The target is an OmpR/PhoB-type domain-containing protein from a Polyangiaceae bacterium, and the sequence used here may be just one domain of it. The binding site is a largely helical surface where leucine, isoleucine and alanine side chains are bordered by charged residues.

Target sequence: MLDADSTSMASTDLVFNSSKRDVPTLPAPAHDPIEAPLTELMVAARKLMAAVHIGPGLSPRARAELNQARHLLEALGAAIDSRDLAIDALMVADDGTWFQTQAGRVDVARRGAVRRILAGLSHARLESPGKALTVDELFGIGWPGERIPYESQVRRVYTAVWTLRTLGLEGLLLTRDEGYLLDPKRTVRMVA

The starting design, a 63-residue minibinder with three helices: DRRRRRFRRRFSRADRRRFARLIRRLLTIIATLATTTTTTDDDDDLIAVFRSSLEALLEAFIN

Predicted complex (target, then binder):
Amino acid sequence: MLDADSTSMASTDLVFNSSKRDVPTLPAPAHDPIEAPLTELMVAARKLMAAVHIGPGLSPRARAELNQARHLLEALGAAIDSRDLAIDALMVADDGTWFQTQAGRVDVARRGAVRRILAGLSHARLESPGKALTVDELFGIGWPGERIPYESQVRRVYTAVWTLRTLGLEGLLLTRDEGYLLDPKRTVRMVA
Amino acid sequence: DRRRRRFRRRFSRADRRRFARLIRRLLTIIATLATTTTTTDDDDDLIAVFRSSLEALLEAFIN
């Protein structure tokens, strides 16, 4: 983790700022039935396995059962992570022609600027999580080669961002001082 | 509870049963280790957290 980060602050601070954009370390939302106990489990398991591994006097049978427990824990964690990612991920076509959330699939193939901006935001999210694309960068992505006044560039970018949010990326497409980004705490998968 | 309904959609009934079986096997293994190995007070605390976390997960998957 990641830690504490952004979850980073004292846990109580996250309560004031809404936890929608991240998983707070402290405290976790009480309404998610597995997140807090899974986190506690993985920490306790790591410490316990380390302590028991170096402990004296383990019989061969106890050692075999411990190894089995380790494999089961790894399988459980991987299976939960895989299902969680697959169900809750933002899926985006590599060329930006569609995206998919829990609400369904949205086709943007015929919206040239929106499509290109979605692809750009998605690639930036994978290459540099947390780094926003500026209005200038988004304009260049959405309308390559066009030269229009700056105020018109801003208006087009705002409209494209608003469109993406309305189509389903509200809560995922975030505004930051430098521009816009896809939430670094939500999984994004590009699909060829 | 909206998050619980969303949780049930994330994991099929078959997945939830599979995870519950895995968790029950883990609880059995840790109980056996706790009774057949010498442990310190710190080890006992870790085992308690491990067990209570597994029980919370089990409850989440069977309810």

Initially, the binder's first helix lies near target P33 and I34, its second runs along the target from E65 to R83, and its third covers I34 to L48. Every structure and binding outcome here is computed, and none has been measured. Each design is made from the best one so far, the baseline, and compared with it. Substitutions always refer to the binder.

D15S+L33A is predicted to bind more weakly than the start. In the binder's second helix, D15 forms a salt bridge with target R83, while L33 grazes target A62 and L66. Serine gives up the charge and alanine has less reach, but the model finds no reliable pose, so either could be responsible.

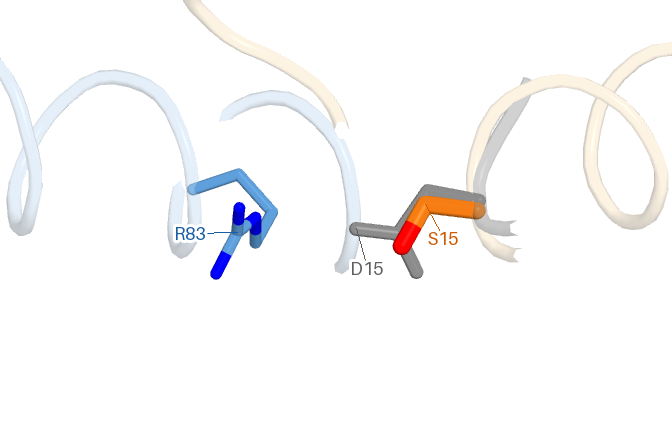
D15S overlaid on the earlier pose, with the old side chain gray, the new one orange and target R83 blue. These views use one predicted model apiece and draw its polar contacts as dashes; the text follows the consensus of the predictions, so the two can differ.

F11Y+I62T is predicted to bind more tightly. The binder's loop residue F11 rests against target I34, I80 and R83. Tyrosine keeps the I34 and R83 contacts, loses I80 and hydrogen-bonds to target D84, while binder L22 gains contact with target L76. Position 62, in the third helix, makes no lasting contact in either form. The added hydroxyl is thus the likelier cause, though it is not tested alone. This design becomes the baseline.

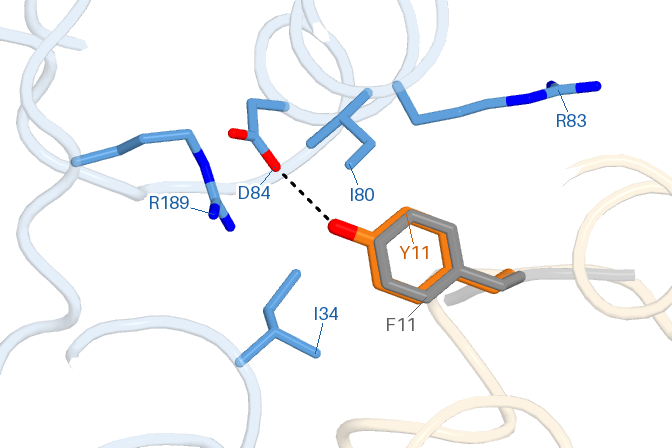
F11Y with target I34, I80, R83, D84 and R189.

R3G+D15M leaves predicted binding about the same. Binder R3, in the first helix, only brushes target H31, and glycine makes no steady contact. M15 lies against target R83 in place of the salt bridge, and binder R9 gains a backbone hydrogen bond to that arginine. The bridge appears replaceable, but the baseline stays.

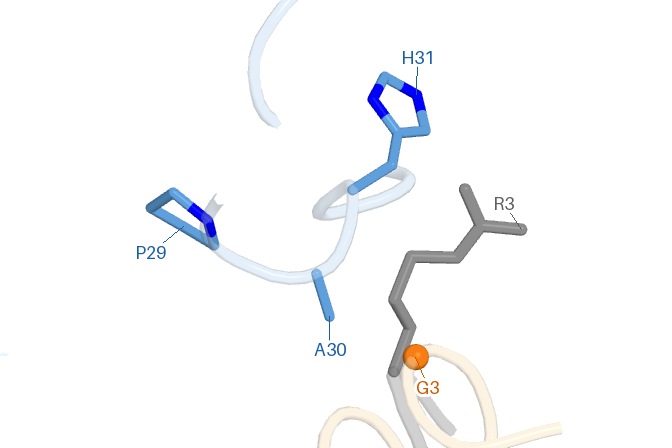
R3G near target P29, A30 and H31.

With F7H+L54F, the binder is predicted to bind more weakly. F7 in its first helix covers target P33 and I34, and L54 in its third meets target L41. Histidine is more polar than this surface probably favors, and phenylalanine may crowd L41. With no dependable pose, both explanations remain tentative.

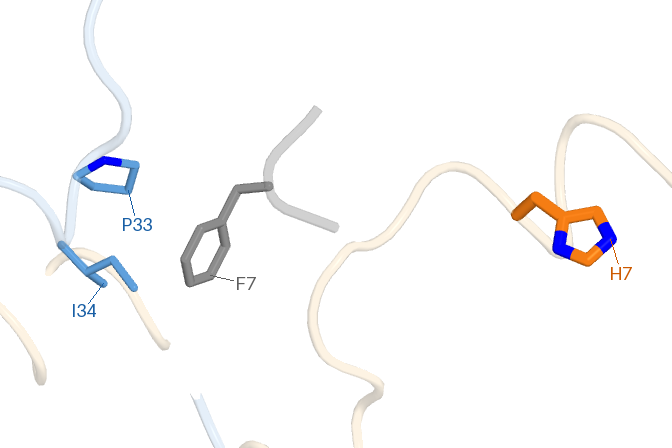
F7H overlaid on the earlier pose beside target P33 and I34.

L26F+I47V is predicted to bind much more weakly. Binder L26, midway along the second helix, nestles among target A69, L72 and L73, and I47 in the third helix touches target L48. A rigid ring might not fit the leucine's space, and valine might fall short of L48. No convincing complex emerges to distinguish these possibilities.

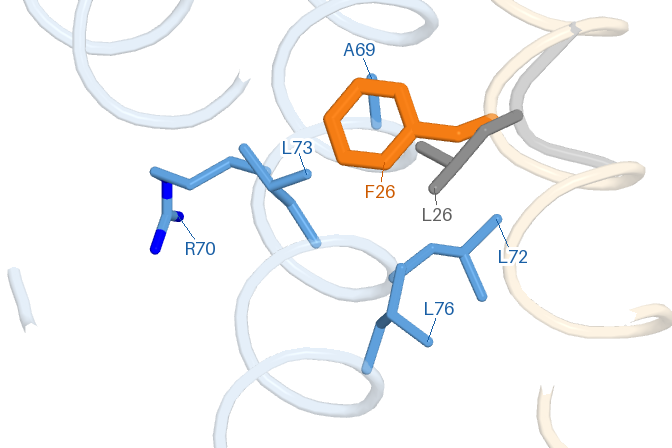
L26F overlaid on the earlier pose among target A69, R70, L72, L73 and L76.

Predicted binding is essentially unchanged by R4K+S53A. Position 4 of the binder makes no steady contact as arginine or lysine. In the third helix, S53 lies against target L41, and alanine keeps that contact while also touching target E40. The serine hydroxyl seems dispensable, though the baseline retains it.

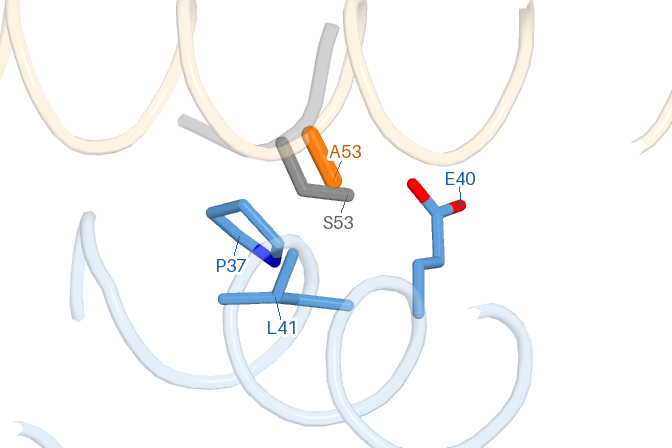
S53A with target P37, E40 and L41.

R6N+T32D also makes little difference to predicted binding. Asparagine gives up binder R6's faint contacts with target A30 and D88. In the second helix, T32 just reaches target E65, whereas aspartate forms a salt bridge with target R61 but sits close to E65's negative charge. Attraction and repulsion may cancel. Binder Y11 also loses contact with target I34, and the pair is not kept.

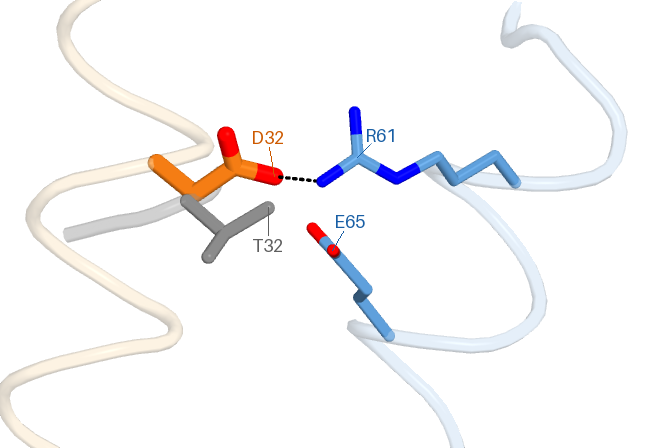
T32D with target R61 and E65.

R6E+S53H is predicted to bind more weakly. Binder E6 makes no steady contact, and H53 presses against target E40 and L41. The pose shifts: although binder F50 gains target L48, binder R10, V49 and A56 lose target I87, A44 and P37, respectively. Alanine touched the same residues from position 53 without a penalty, so histidine's bulk may be displacing the helix, though the charge reversal at position 6 could contribute.

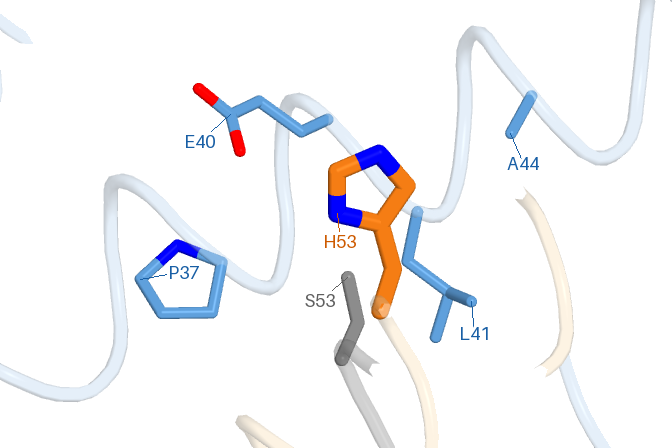
S53H with target P37, E40, L41 and A44.

For F19N+S53V, the prediction is again weaker binding. In the binder's second helix, F19 spreads over target L76, A79 and I80, while the smaller, polar asparagine scarcely reaches the last two. Binder V53 meets target P37 instead of L41. The pose moves, taking binder F7 off target P33 and breaking binder R10's salt bridge with target D32. Lost hydrophobic cover is a plausible cause, but valine, which is poorly suited to helices, may share the blame.

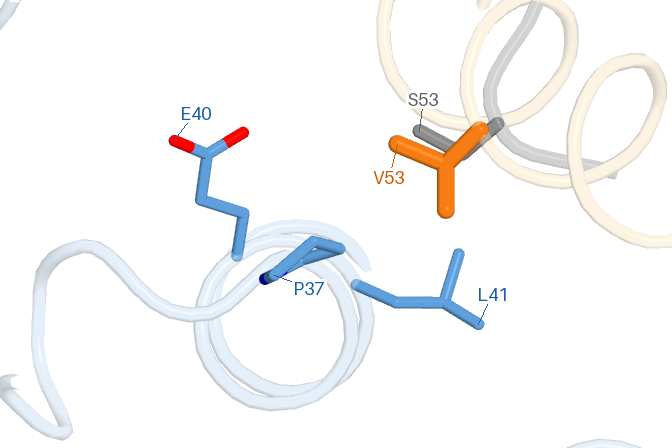
S53V with target P37, E40 and L41, the old binder overlaid on the new pose.

F50M is predicted to bind much more tightly, and it is the only substitution in this design. F50, in the binder's third helix, contacts target L41, A45 and L73. Methionine keeps L41 and A45, releases L73 and adds A44. Elsewhere, binder I23 now reaches target L76, D43 reaches target L48, and L46 reaches target A44. A slimmer, flexible side chain probably lets both the second and third helices settle closer. M50 joins Y11 and T62 in the baseline.

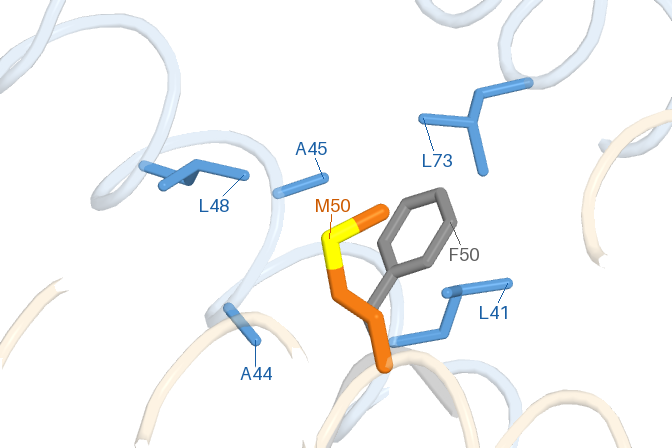
F50M among target L41, A44, A45, L48 and L73.

Y11L+L57E is predicted to bind far more weakly, and yields no trustworthy pose. Leucine cannot reproduce binder Y11's hydrogen bond to target D84. Binder L57, in the third helix, lies against target I34, P37 and L38, a nonpolar patch where burying a glutamate should be costly. Either change, or both, could account for the drop.

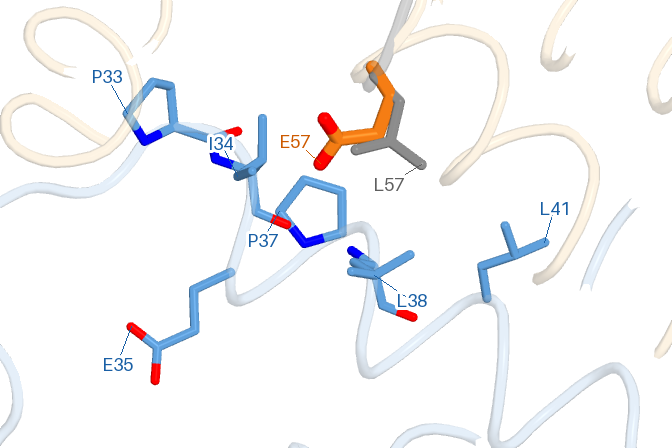
L57E overlaid on the earlier pose with target P33, I34, E35, P37, L38 and L41.

On its own, I29Y is predicted to bind more weakly. I29, in the binder's second helix, fits against target E65, Q68 and A69, and tyrosine exchanges A69 for L72. Binder T32 gains contact with E65, but binder L33 loses target A62 and L66. The large ring may prop the end of this helix away from the target, so I29 stays.

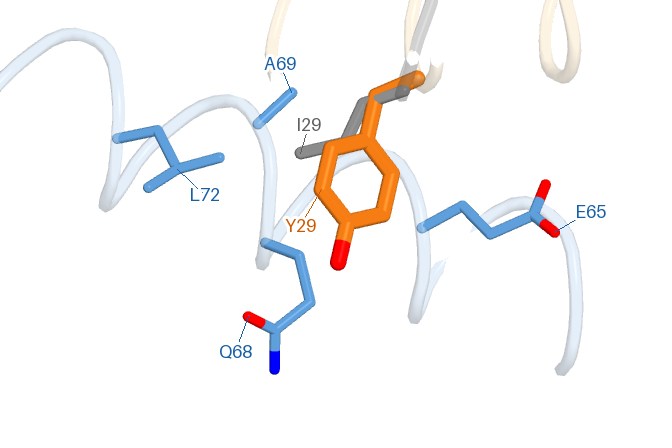
I29Y with target E65, Q68, A69 and L72.

The design with T32S+T37L is predicted to bind more tightly. Where binder T32 merely skims target E65, serine hydrogen-bonds to both E65 and R61, and binder T36 adds a hydrogen bond to E65. Unlike aspartate, a neutral hydroxyl can engage these opposite charges without repelling either. In the following binder loop, L37 extends threonine's light contact with target L58 and A62 to V52 and L66. Binder I29 loses target A69 and L33 loses target A62, yet the balance is favorable. Neither substitution is tested alone, and both enter the baseline.

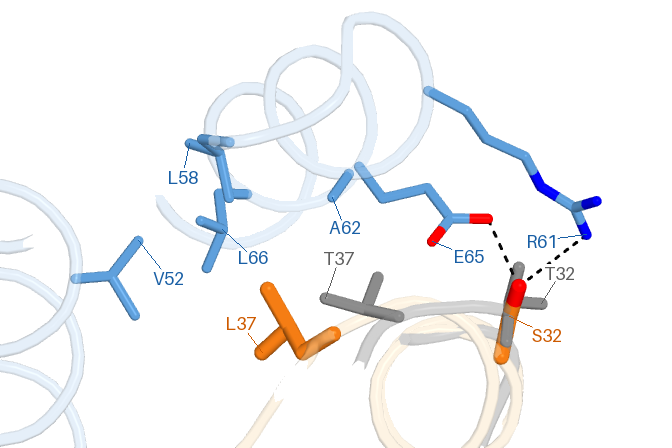
T32S and T37L with target V52, L58, R61, A62, E65 and L66.

L33M+L54Q is predicted to bind much more weakly. Binder L33 contacts target E65 and L66, but methionine holds only L66. Binder Q54 hardly reaches target L41, against which leucine sat firmly. The pose shifts, and distant contacts go too, including binder Y11's hydrogen bond to target D84. A polar amide beside L41 is a reasonable suspect, although M33 cannot be excluded.

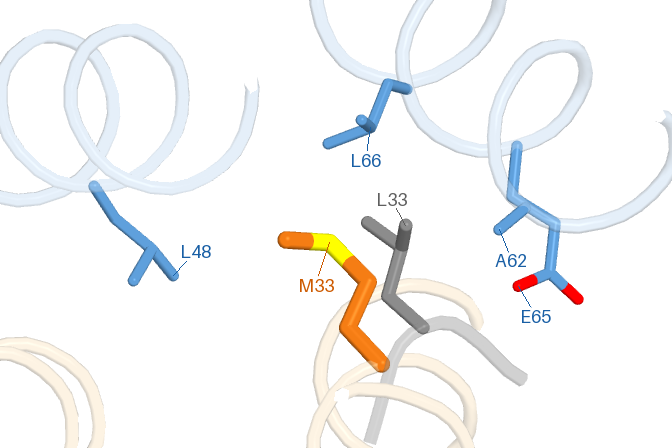
L33M with target L48, A62, E65 and L66.

I29L+V49T is predicted to bind about as tightly as the baseline, which stays. Binder L29 keeps target E65 and Q68 and regains A69. In the third helix, threonine touches target A44 just as the similarly shaped valine does. Position 29 seems to accept an aliphatic side chain of the same size more readily than tyrosine.

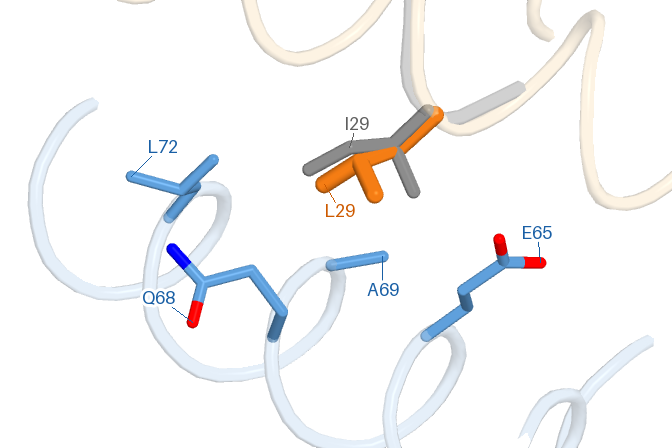
I29L with target E65, Q68, A69 and L72.

D15E+L22I brings no clear change in predicted binding and is not kept. Binder D15 both touches target R83 and forms a salt bridge with it, whereas the longer glutamate makes no steady contact. Also in the second helix, I22 preserves leucine's contact with target L76 and adds L72. Either that gain offsets the loss, or the bridge matters little, as the design with M15 suggested.

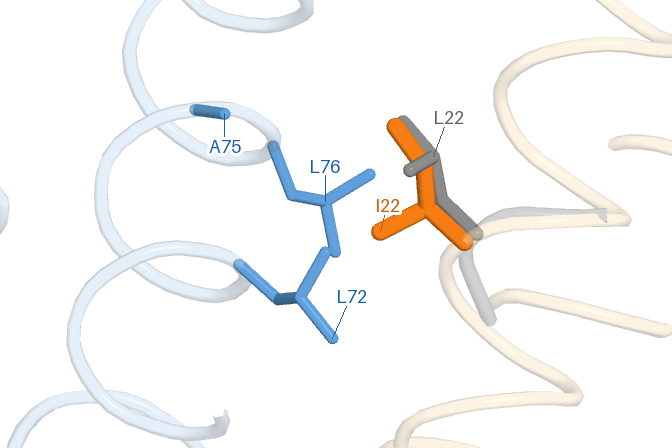
L22I with target L72, A75 and L76.

The best design overall carries F11Y+T32S+T37L+F50M+I62T. It is predicted to bind much more tightly than the start, with a confidently modelled interface.

Its sequence: DRRRRRFRRRYSRADRRRFARLIRRLLTIIASLATTLTTTDDDDDLIAVMRSSLEALLEAFTN

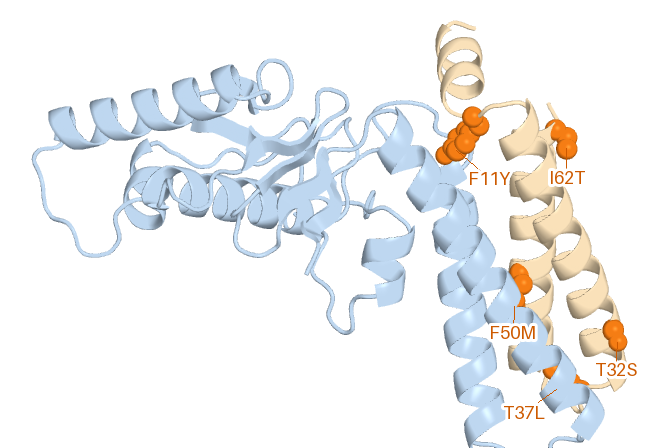
The final complex, with the target pale blue, the binder pale orange and the substituted side chains as orange spheres.

Against this target, the predictions favor a hydrophobic interface with well-matched side chain sizes. The clearest preference is for flexible methionine over phenylalanine at binder position 50, against target L41, A44 and A45. Around it, binder F7 and L57 cover the target's I34 patch, L54 and I47 meet target L41 and L48, and F19, L26 and L33 follow the target from I80 to L66. These were changed only in pairs, but every such design is predicted to bind more weakly.

At the edges, the predictions favor neutral hydrogen-bonding groups on the binder: tyrosine at 11 for target D84, and serine at 32 for target R61 and E65, together with leucine at 37. Binder position 29 suits isoleucine or leucine, position 53 suits serine or alanine, and the salt bridge from position 15 appears optional. They argue against bulky rings at binder positions 26, 29, 53 and 54, and against polar or charged replacements at 7, 19, 54 and 57.